# An antibody against the S1 domain of ribosomal protein bS1A

Our target is an S1 motif domain from bS1A, a protein of the small ribosomal subunit in Synechocystis sp. The site is a surface of strands and the loops between them, mixing hydrophobic and charged side chains.

Here is the target: DATVRSNVFATNRGGALVRIEGLRGFIPGSHISAREAKEDLVGEDLPLKFLEVDEERNRLVLSHR

And here is our starting binder, an antibody Fv: VH: QVQLVQSGAEVKKPGSSVKVSCKASGGTSSNYTISWVRQAPGQGLEYLGYISLNLGITRYNQKFKGRVTITADKSTSTAYMELSSLRSEDTAVYYCARTGYYGNNPLIFDYWGQGTMVTVSS VL: DVVMTQSPLSLPVTLGQPASISCRSSQSLVDDFDDNDLYWFQQRPGQSPRRLIYKASNRASGVPDRFSGSGSGTDFTLKISRVEAEDVGVYYCMQDVKFPFTFGQGTKLEIK

The predicted pose of the binder on its target:
């Protein structure tokens, strides 16, 4: 339930990349609620909710919705 | 200066449990993880798992099959690792290590505790 | 699990001479951020491990410049340009591209 804030570091085809507490984080494109292109989010500080852990890529999956 | 201080050495019997503490001091943020790594005498390093201090997310190496539990008390900046159903092969030095960050750069295991010797003998 | 294989496991070196340690992984260590998630740690006798190199080639703060890391993908190297007495210890590579994080077996560096 907790919302955390993190700055978008970069984007890729699937979404946006962030870092949370020293962990790698990923916001899938389907979970980006801003109407801007995801590339325009680079440098923005976003409120995010934790969704799950992606073990294969050792990253957290988060939502901006 | 960040410092990780662990609880003292323990001698345990097989079948019991041990709980090791790791207190972080000297930092200004709780936005980090604490990992646990062990080293049996004369052996290499073996990863146990981590806790993200602020989010409370934990991950455990499946090798330990639910015998390891990692918790934290954010108010005291202390992480705990409990290993249950101890066996003689669990005899090792147990280390905590921190992953912090500087800007957007993760600093994986930038600080290590001094280690806690746990001896399991009958 | 990602298997990390170090070579050699024992490395006797003459003081002042170079040393080289190889680490190979069972899969690519390149993450979604295009970083090589490979790290080197030094453990001197009786001490906790100490980080030397992060992200394959970046020297950690306070680490002498005689230490350098290189490599990408699955093949990585730690080099010490001139070995000093305080470099005696065991060196470990580690990956965090996939959980659980895994270490190489260690390379014991000794002065011969």
């Amino acid at each position: 339930d907790a919302t955390v804030r993190s700055n978008v570091f970069a984007t890729n085809r699937g979404g946006a990349l962030v870092r949370i507490e020293g962990l790698r984080g990923f916001i899938p494109g389907s979970h980006i609620s801003a109407r801007e292109a995801k590339e325009d989010l680079v440098g923005e500080d976003l409120p995010l909710k934790f969704l799950e852990v992606d073990e294969e890529r050792n990253r957290l999956v988060l939502s901006h919705r | 200066q960040v410092q990780l201080v662990q609880s003292g050495a323990e001698v345990k019997k097989p079948g019991s449990s041990v709980k090791v503490s790791c207190k972080a001091s000297g930092g200004t943020s709780s936005n980090y993880t604490i990992s646990w790594v062990r080293q049996a005498p004369g052996q290499g390093l073996e990863y146990l798992g981590y806790i993200s201090l602020n989010l409370g997310i934990t991950r455990y190496n499946q090798k330990f099959k639910g015998r390891v539990t990692i918790t934290a008390d954010k108010s005291t900046s202390t992480a705990y690792m409990e290993l249950s159903s101890l066996r003689s092969e669990d005899t090792a030095v147990y280390y905590c290590a921190r992953t912090g960050y500087y800007g957007n750069n993760p600093l994986i295991f930038d600080y290590w505790g001094q280690g806690t010797m746990v001896t399991v003998s009958s | 699990d990602v298997v990390m294989t170090q070579s050699p496991l024992s490395l006797p070196v003459t003081l002042g001479q170079p040393a080289s340690i190889s680490c190979r992984s069972s899969q690519s260590l390149v993450d979604d951020f295009d970083d090589n998630d490979l790290y080197w740690f030094q453990q001197r006798p009786g001490q906790s491990p100490r980080r030397l190199i992060y992200k394959a080639s970046n020297r950690a703060s306070g680490v002498p410049d005689r230490f350098s890391g290189s490599g990408s993908g699955t093949d990585f190297t730690l080099k010490i340009s001139r070995v000093e007495a305080e470099d005696v210890g065991v060196y470990y590579c580690m990956q965090d591209v996939k959980f659980p994080f895994t270490f190489g077996q260690g390379t014991k560096l000794e002065i011969k």

Every structure and binding effect we discuss is a computed, presumably sensible guess, and none is a measurement.

Antibody residues carry H: or L: for the heavy or light chain, and target residues have no prefix. Numbering is sequential along each chain. We compare each mutant with the working design, meaning the best one so far.

## CDR-H3 and the turn around G22

We begin with H:P106L, and its predicted effect on binding is to improve it. The proline lies against R19 and G22. Leucine keeps G22 and trades R19 for L23 and R24, while L:D31 loses its close fit with R24 and L:F33 with R19. The longer hydrophobic side chain plausibly follows this turn better. We carry it forward.

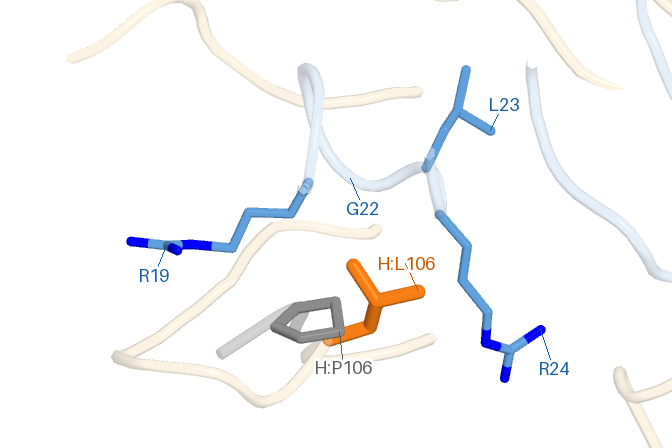
H:P106L beside R19, G22, L23 and R24, with the old side chain gray, the new one orange and target residues blue. The close-ups each come from a single predicted structure, whose polar contacts are dashed; the discussion ignores those that don't recur across predictions.

With H:L106R, the binder likely ranks below the working design. Arginine makes a hydrogen bond to the G22 backbone, and H:N104 swaps its F9 contact for a hydrogen bond to R19. But leucine's nonpolar contacts go, and a positive charge now sits near R24, which probably outweighs those gains. We keep leucine.

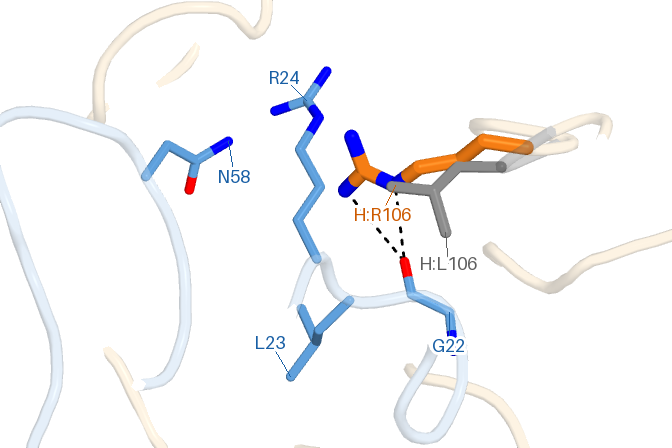
H:L106R with G22, L23, R24 and N58.

## CDR-L3 and CDR-H2 at the target's loops

As a variant of the working design, L:V97K is predicted to be about equally effective. Valine only grazes R24 and the stretch from E56 to N58, and lysine only grazes that stretch. The new charge finds no salt bridge, so valine stays.

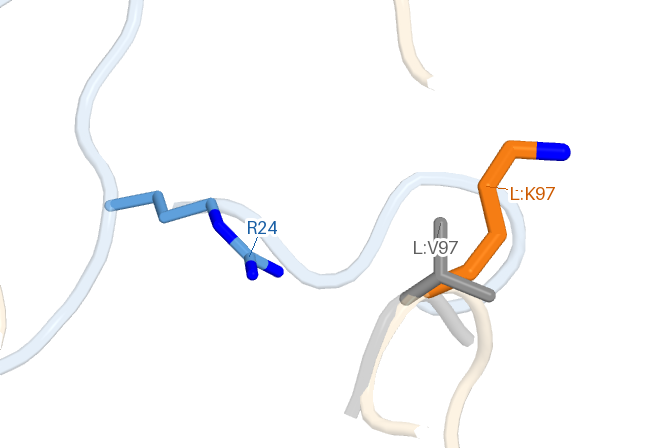
L:V97K near R24.

As far as modelled binding goes, H:S52A is beneficial. Serine makes only glancing contact with E21 and L23, whereas alanine settles against E21. A hydroxyl is costly to bury without a partner, so removing it may allow a closer fit. Alanine joins the working design.

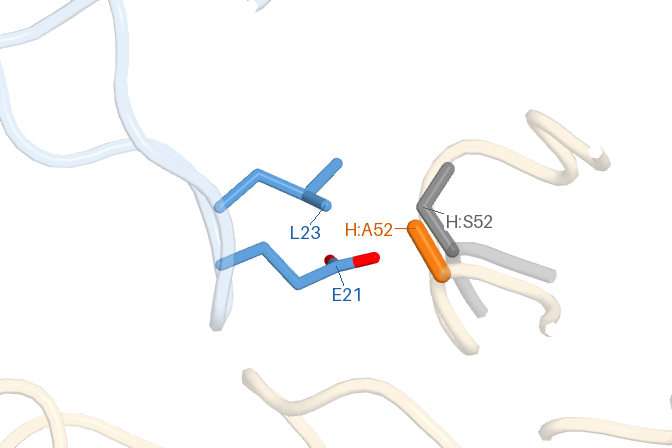
H:S52A beside E21 and L23.

## The CDR1 loops and their neighbors

In the L:F33Y mutant, the bond with the target is expected to be weaker than in the working design. Phenylalanine rests against L17 and R24. Tyrosine keeps L17, reaches F9 and hydrogen bonds to the G25 backbone, but leaves R24. Satisfying the hydroxyl may pull the ring from a better position. We keep phenylalanine.

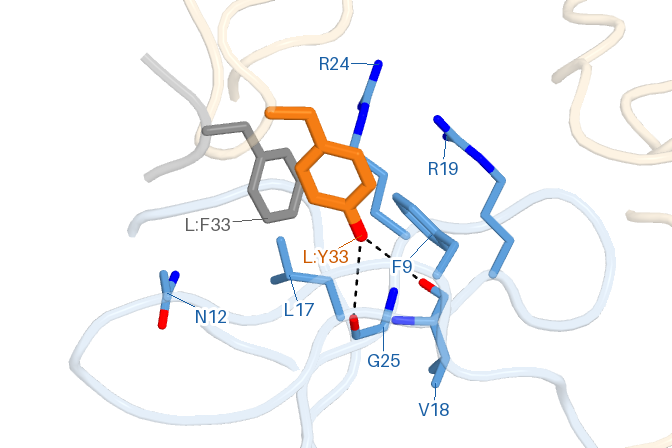
L:F33Y among target residues including F9, L17, R24 and G25.

What H:N31S does to predicted binding is essentially nothing. Both asparagine and serine lie against E21, so either small polar side chain seems to serve. Asparagine stays.

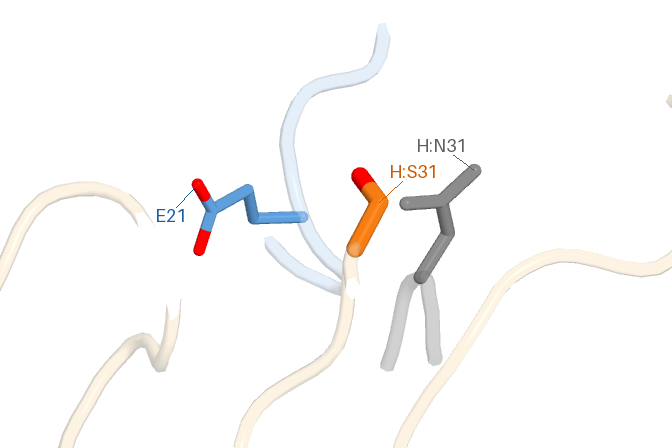
H:N31S next to E21.

With L:D32W, the binder likely ranks alongside the working design. Aspartate forms salt bridges with R57 and R59. Tryptophan instead leans on L17, F26 and R59, with a backbone hydrogen bond to N12. Elsewhere, H:Y101 gains contact with E21 as H:A52 loses it. Buried surface appears to make up for the lost charge pairing, and we retain aspartate.

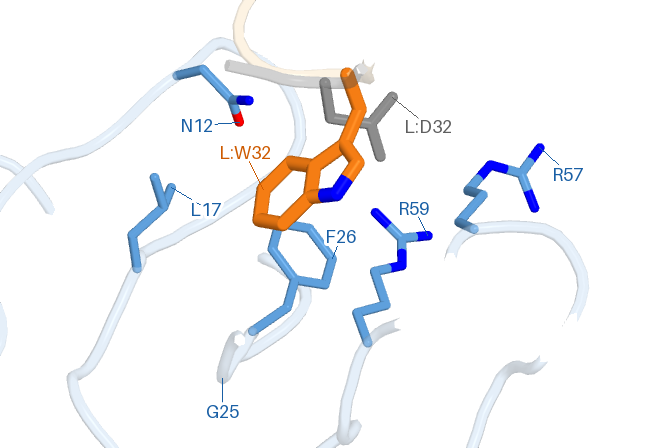
L:D32W with N12, L17, F26, R57 and R59.

The mutant combining H:G100Y, L:F33Q and L:D37L is predicted to be a far weaker binder. H:Y100, like the glycine, hardly reaches G22. L:Q33 keeps L17 but loses R24, and L:L37 gives up the salt bridge to R24. Both H:R59 and L:F99 lose contacts with E55, although new contacts form with I20, N58 and N12. Stripping partners from R24 is a plausible cause, but we cannot separate the changes. We keep none.

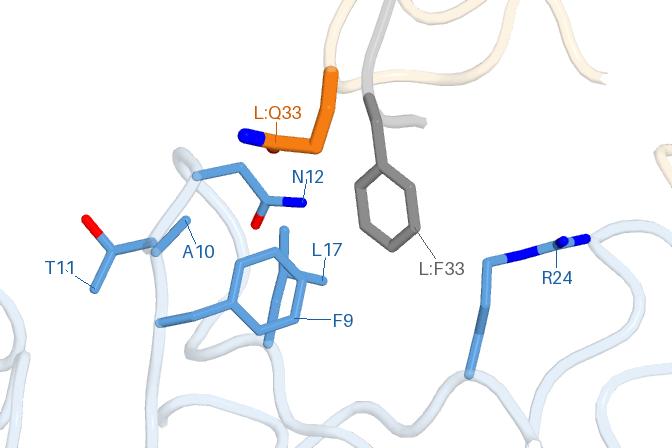
L:F33Q with F9, A10, T11, N12, L17 and R24.

## Across the site, from E55 to R24

For computed binding, H:R59N is neutral. Arginine touches V53 and forms a salt bridge with E55, while asparagine merely rests against E55. Perhaps water competes well enough that the bridge is worth little. Arginine stays.

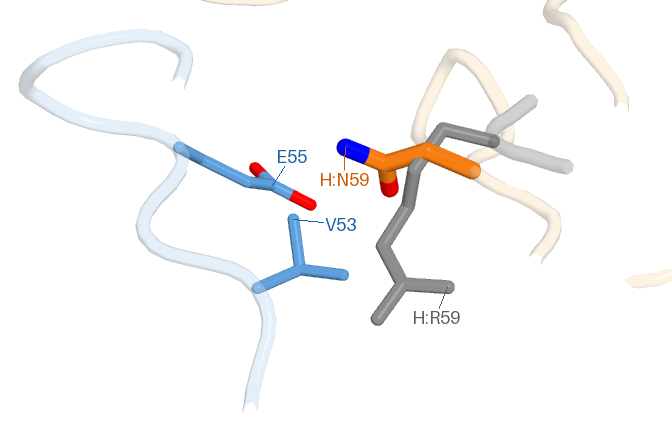
H:R59N beside V53 and E55.

With H:L55Y, H:Y101W and L:D37Q together, the predicted bond with the target is stronger than in the working design. H:Y55 keeps leucine's contacts with V4 and E21 and adds I20 and F50. H:W101 retains R19 and L23, exchanges G22 for F9 and R24, and hydrogen bonds to the backbone of E21 as well as L23. L:Q37 holds R24 by a hydrogen bond in place of a salt bridge.

Around them, H:T33 shifts from L23 to the G22 backbone, CDR-L1 gains contacts with T11 and N12, and L:D96 loses a backbone hydrogen bond to R24. The larger rings may cover the surface more fully, though no single change can take the credit. All three go forward.

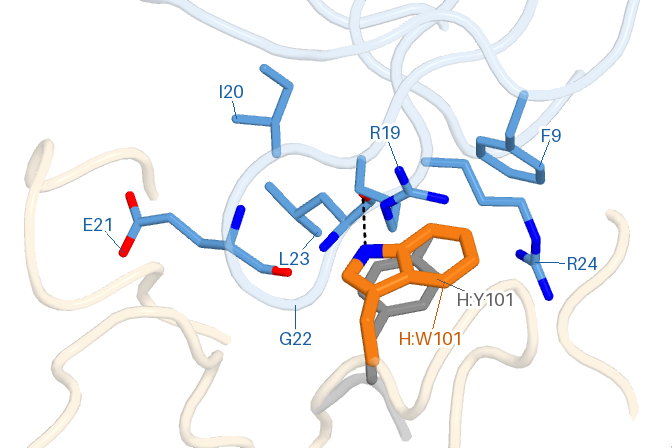
H:Y101W with F9 and the stretch from R19 to R24.

## The flanks: CDR-H1 and CDR-L3

H:S30Y does essentially nothing to modelled binding. Serine scarcely reaches E21, and the much larger tyrosine does no more, so this position seems to lie outside the useful interface. We keep serine.

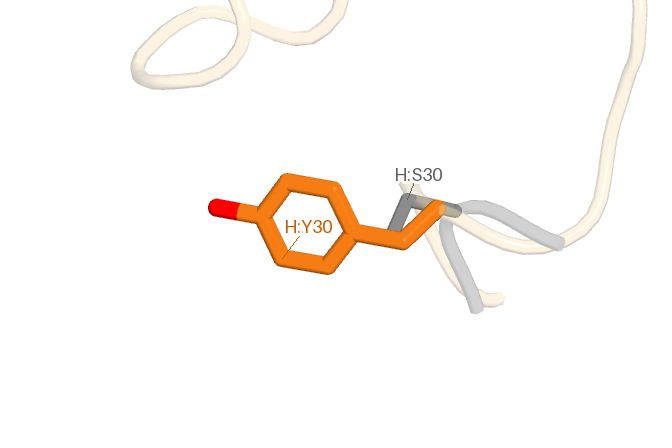
H:S30Y, with no target residue close enough to be drawn.

With L:F99H, the binder is expected to rank level with the working design. Either ring lies against E55, and the hydrogen bond between the two backbones persists, presumably because it needs no particular side chain. Meanwhile H:T33 and H:I57 pick up L23, and H:T33 loses its bond to G22. Phenylalanine stays.

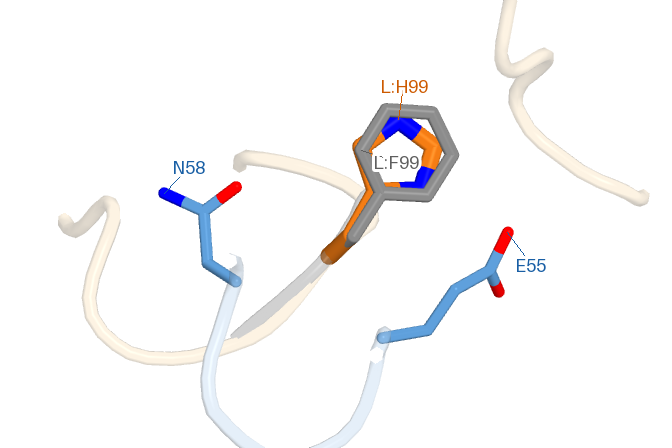
L:F99H beside E55 and N58.

## CDR-H2 and the surface around E21

As a variant of the working design, H:Y55T is predicted to bind about as well. Threonine gives up the ring's contacts with V4, I20, E21 and F50, but keeps the backbone hydrogen bond to E21 and adds one from its side chain. L:D32 also gains a salt bridge with R57. Either these polar gains compensate, or the ring contributes less than its contacts suggest. We retain tyrosine.

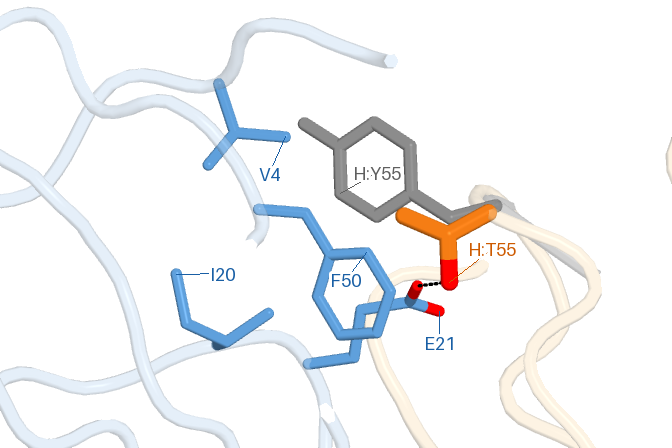
H:Y55T with V4, I20, E21 and F50.

As far as predicted binding goes, combining H:N31D, H:Y55I and H:I57L is neutral. H:D31 eases away from E21, perhaps because both are negative. H:I55 holds E21 but loses V4, I20 and F50, and H:L57 keeps L60 while trading F50 for V53. H:T33 swaps its G22 hydrogen bond for contact with L23. This patch seems to accept several shapes, and the working design stands.

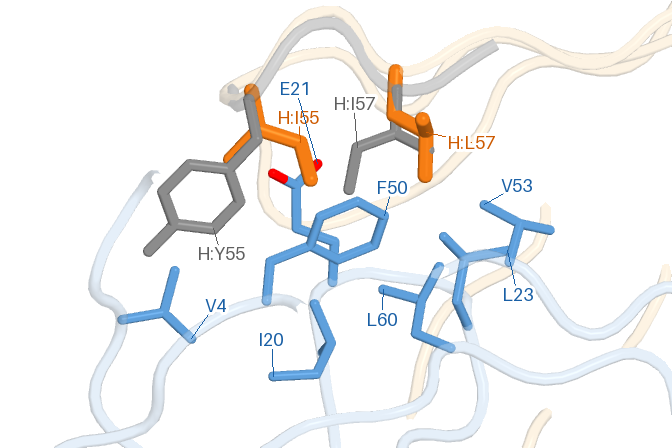
H:Y55I and H:I57L with V4, I20, E21, L23, F50, V53 and L60.

In the mutant with H:S30N, H:A52R and H:G103Q, binding is predicted to be far weaker. Beforehand, H:S30 and H:G103 only skim E21 and R19 respectively, while H:A52 sits snugly against E21. Afterward the antibody cannot be placed reliably, so we have no new contacts to read. Arginine may be too bulky for alanine's space, but that is a guess among three changes. We take none forward.

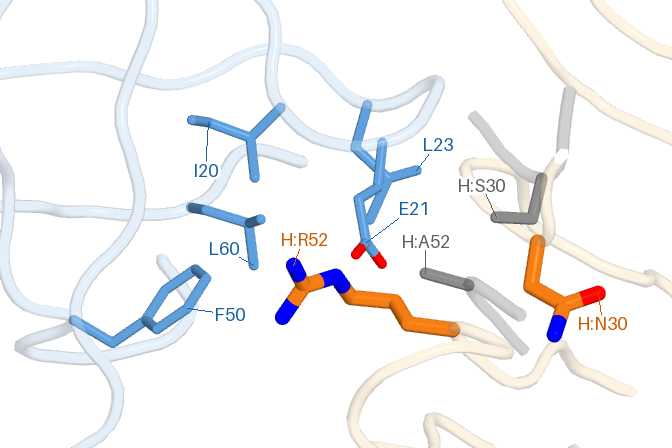
H:A52R and H:S30N with I20, E21, L23, F50 and L60.

What H:L53F does to computed binding is next to nothing. Both residues hydrogen bond to E21 through their backbone, which probably explains why the side chain matters little. Leucine stays.

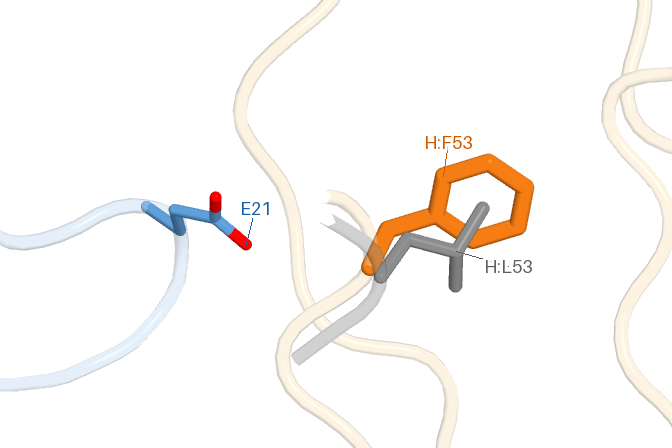
H:L53F next to E21.

## The whole interface

The best design in this series carries H:S52A, H:L55Y, H:Y101W, H:P106L and L:D37Q, and is predicted to bind far better than the start.

Here is its sequence: VH: QVQLVQSGAEVKKPGSSVKVSCKASGGTSSNYTISWVRQAPGQGLEYLGYIALNYGITRYNQKFKGRVTITADKSTSTAYMELSSLRSEDTAVYYCARTGWYGNNLLIFDYWGQGTMVTVSS VL: DVVMTQSPLSLPVTLGQPASISCRSSQSLVDDFDDNQLYWFQQRPGQSPRRLIYKASNRASGVPDRFSGSGSGTDFTLKISRVEAEDVGVYYCMQDVKFPFTFGQGTKLEIK

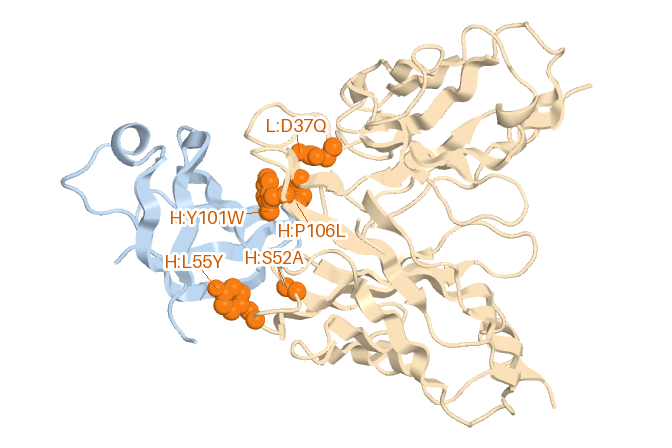
The final complex, with the target pale blue, the binder pale orange and side chains that differ from the start as orange spheres.

So what does this target want? The predictions favor a close fit around the stretch from E21 to R24. The clearest preferences, each shown by a single change, are a small alanine at H:52, a hydrophobic leucine at H:106, and phenylalanine over tyrosine at L:33, beside L17. They also favor, as a set, tryptophan at H:101, tyrosine at H:55 and glutamine at L:37, although H:55 accepts smaller residues too. In the final model, L:Q37, L:Y39 and L:D96 give R24 polar partners, while the backbones of CDR-H2 and L:F99 hold E21 and E55 respectively.

The changes tried at H:31, H:53, H:59, L:32, L:97 and L:99 make little predicted difference. What the predictions advise against is a positive charge at H:106 and a hydroxyl on the L:33 ring. Less certainly, since the evidence comes from combined changes, they also disfavor bulk at H:52 and taking away R24's light-chain partners.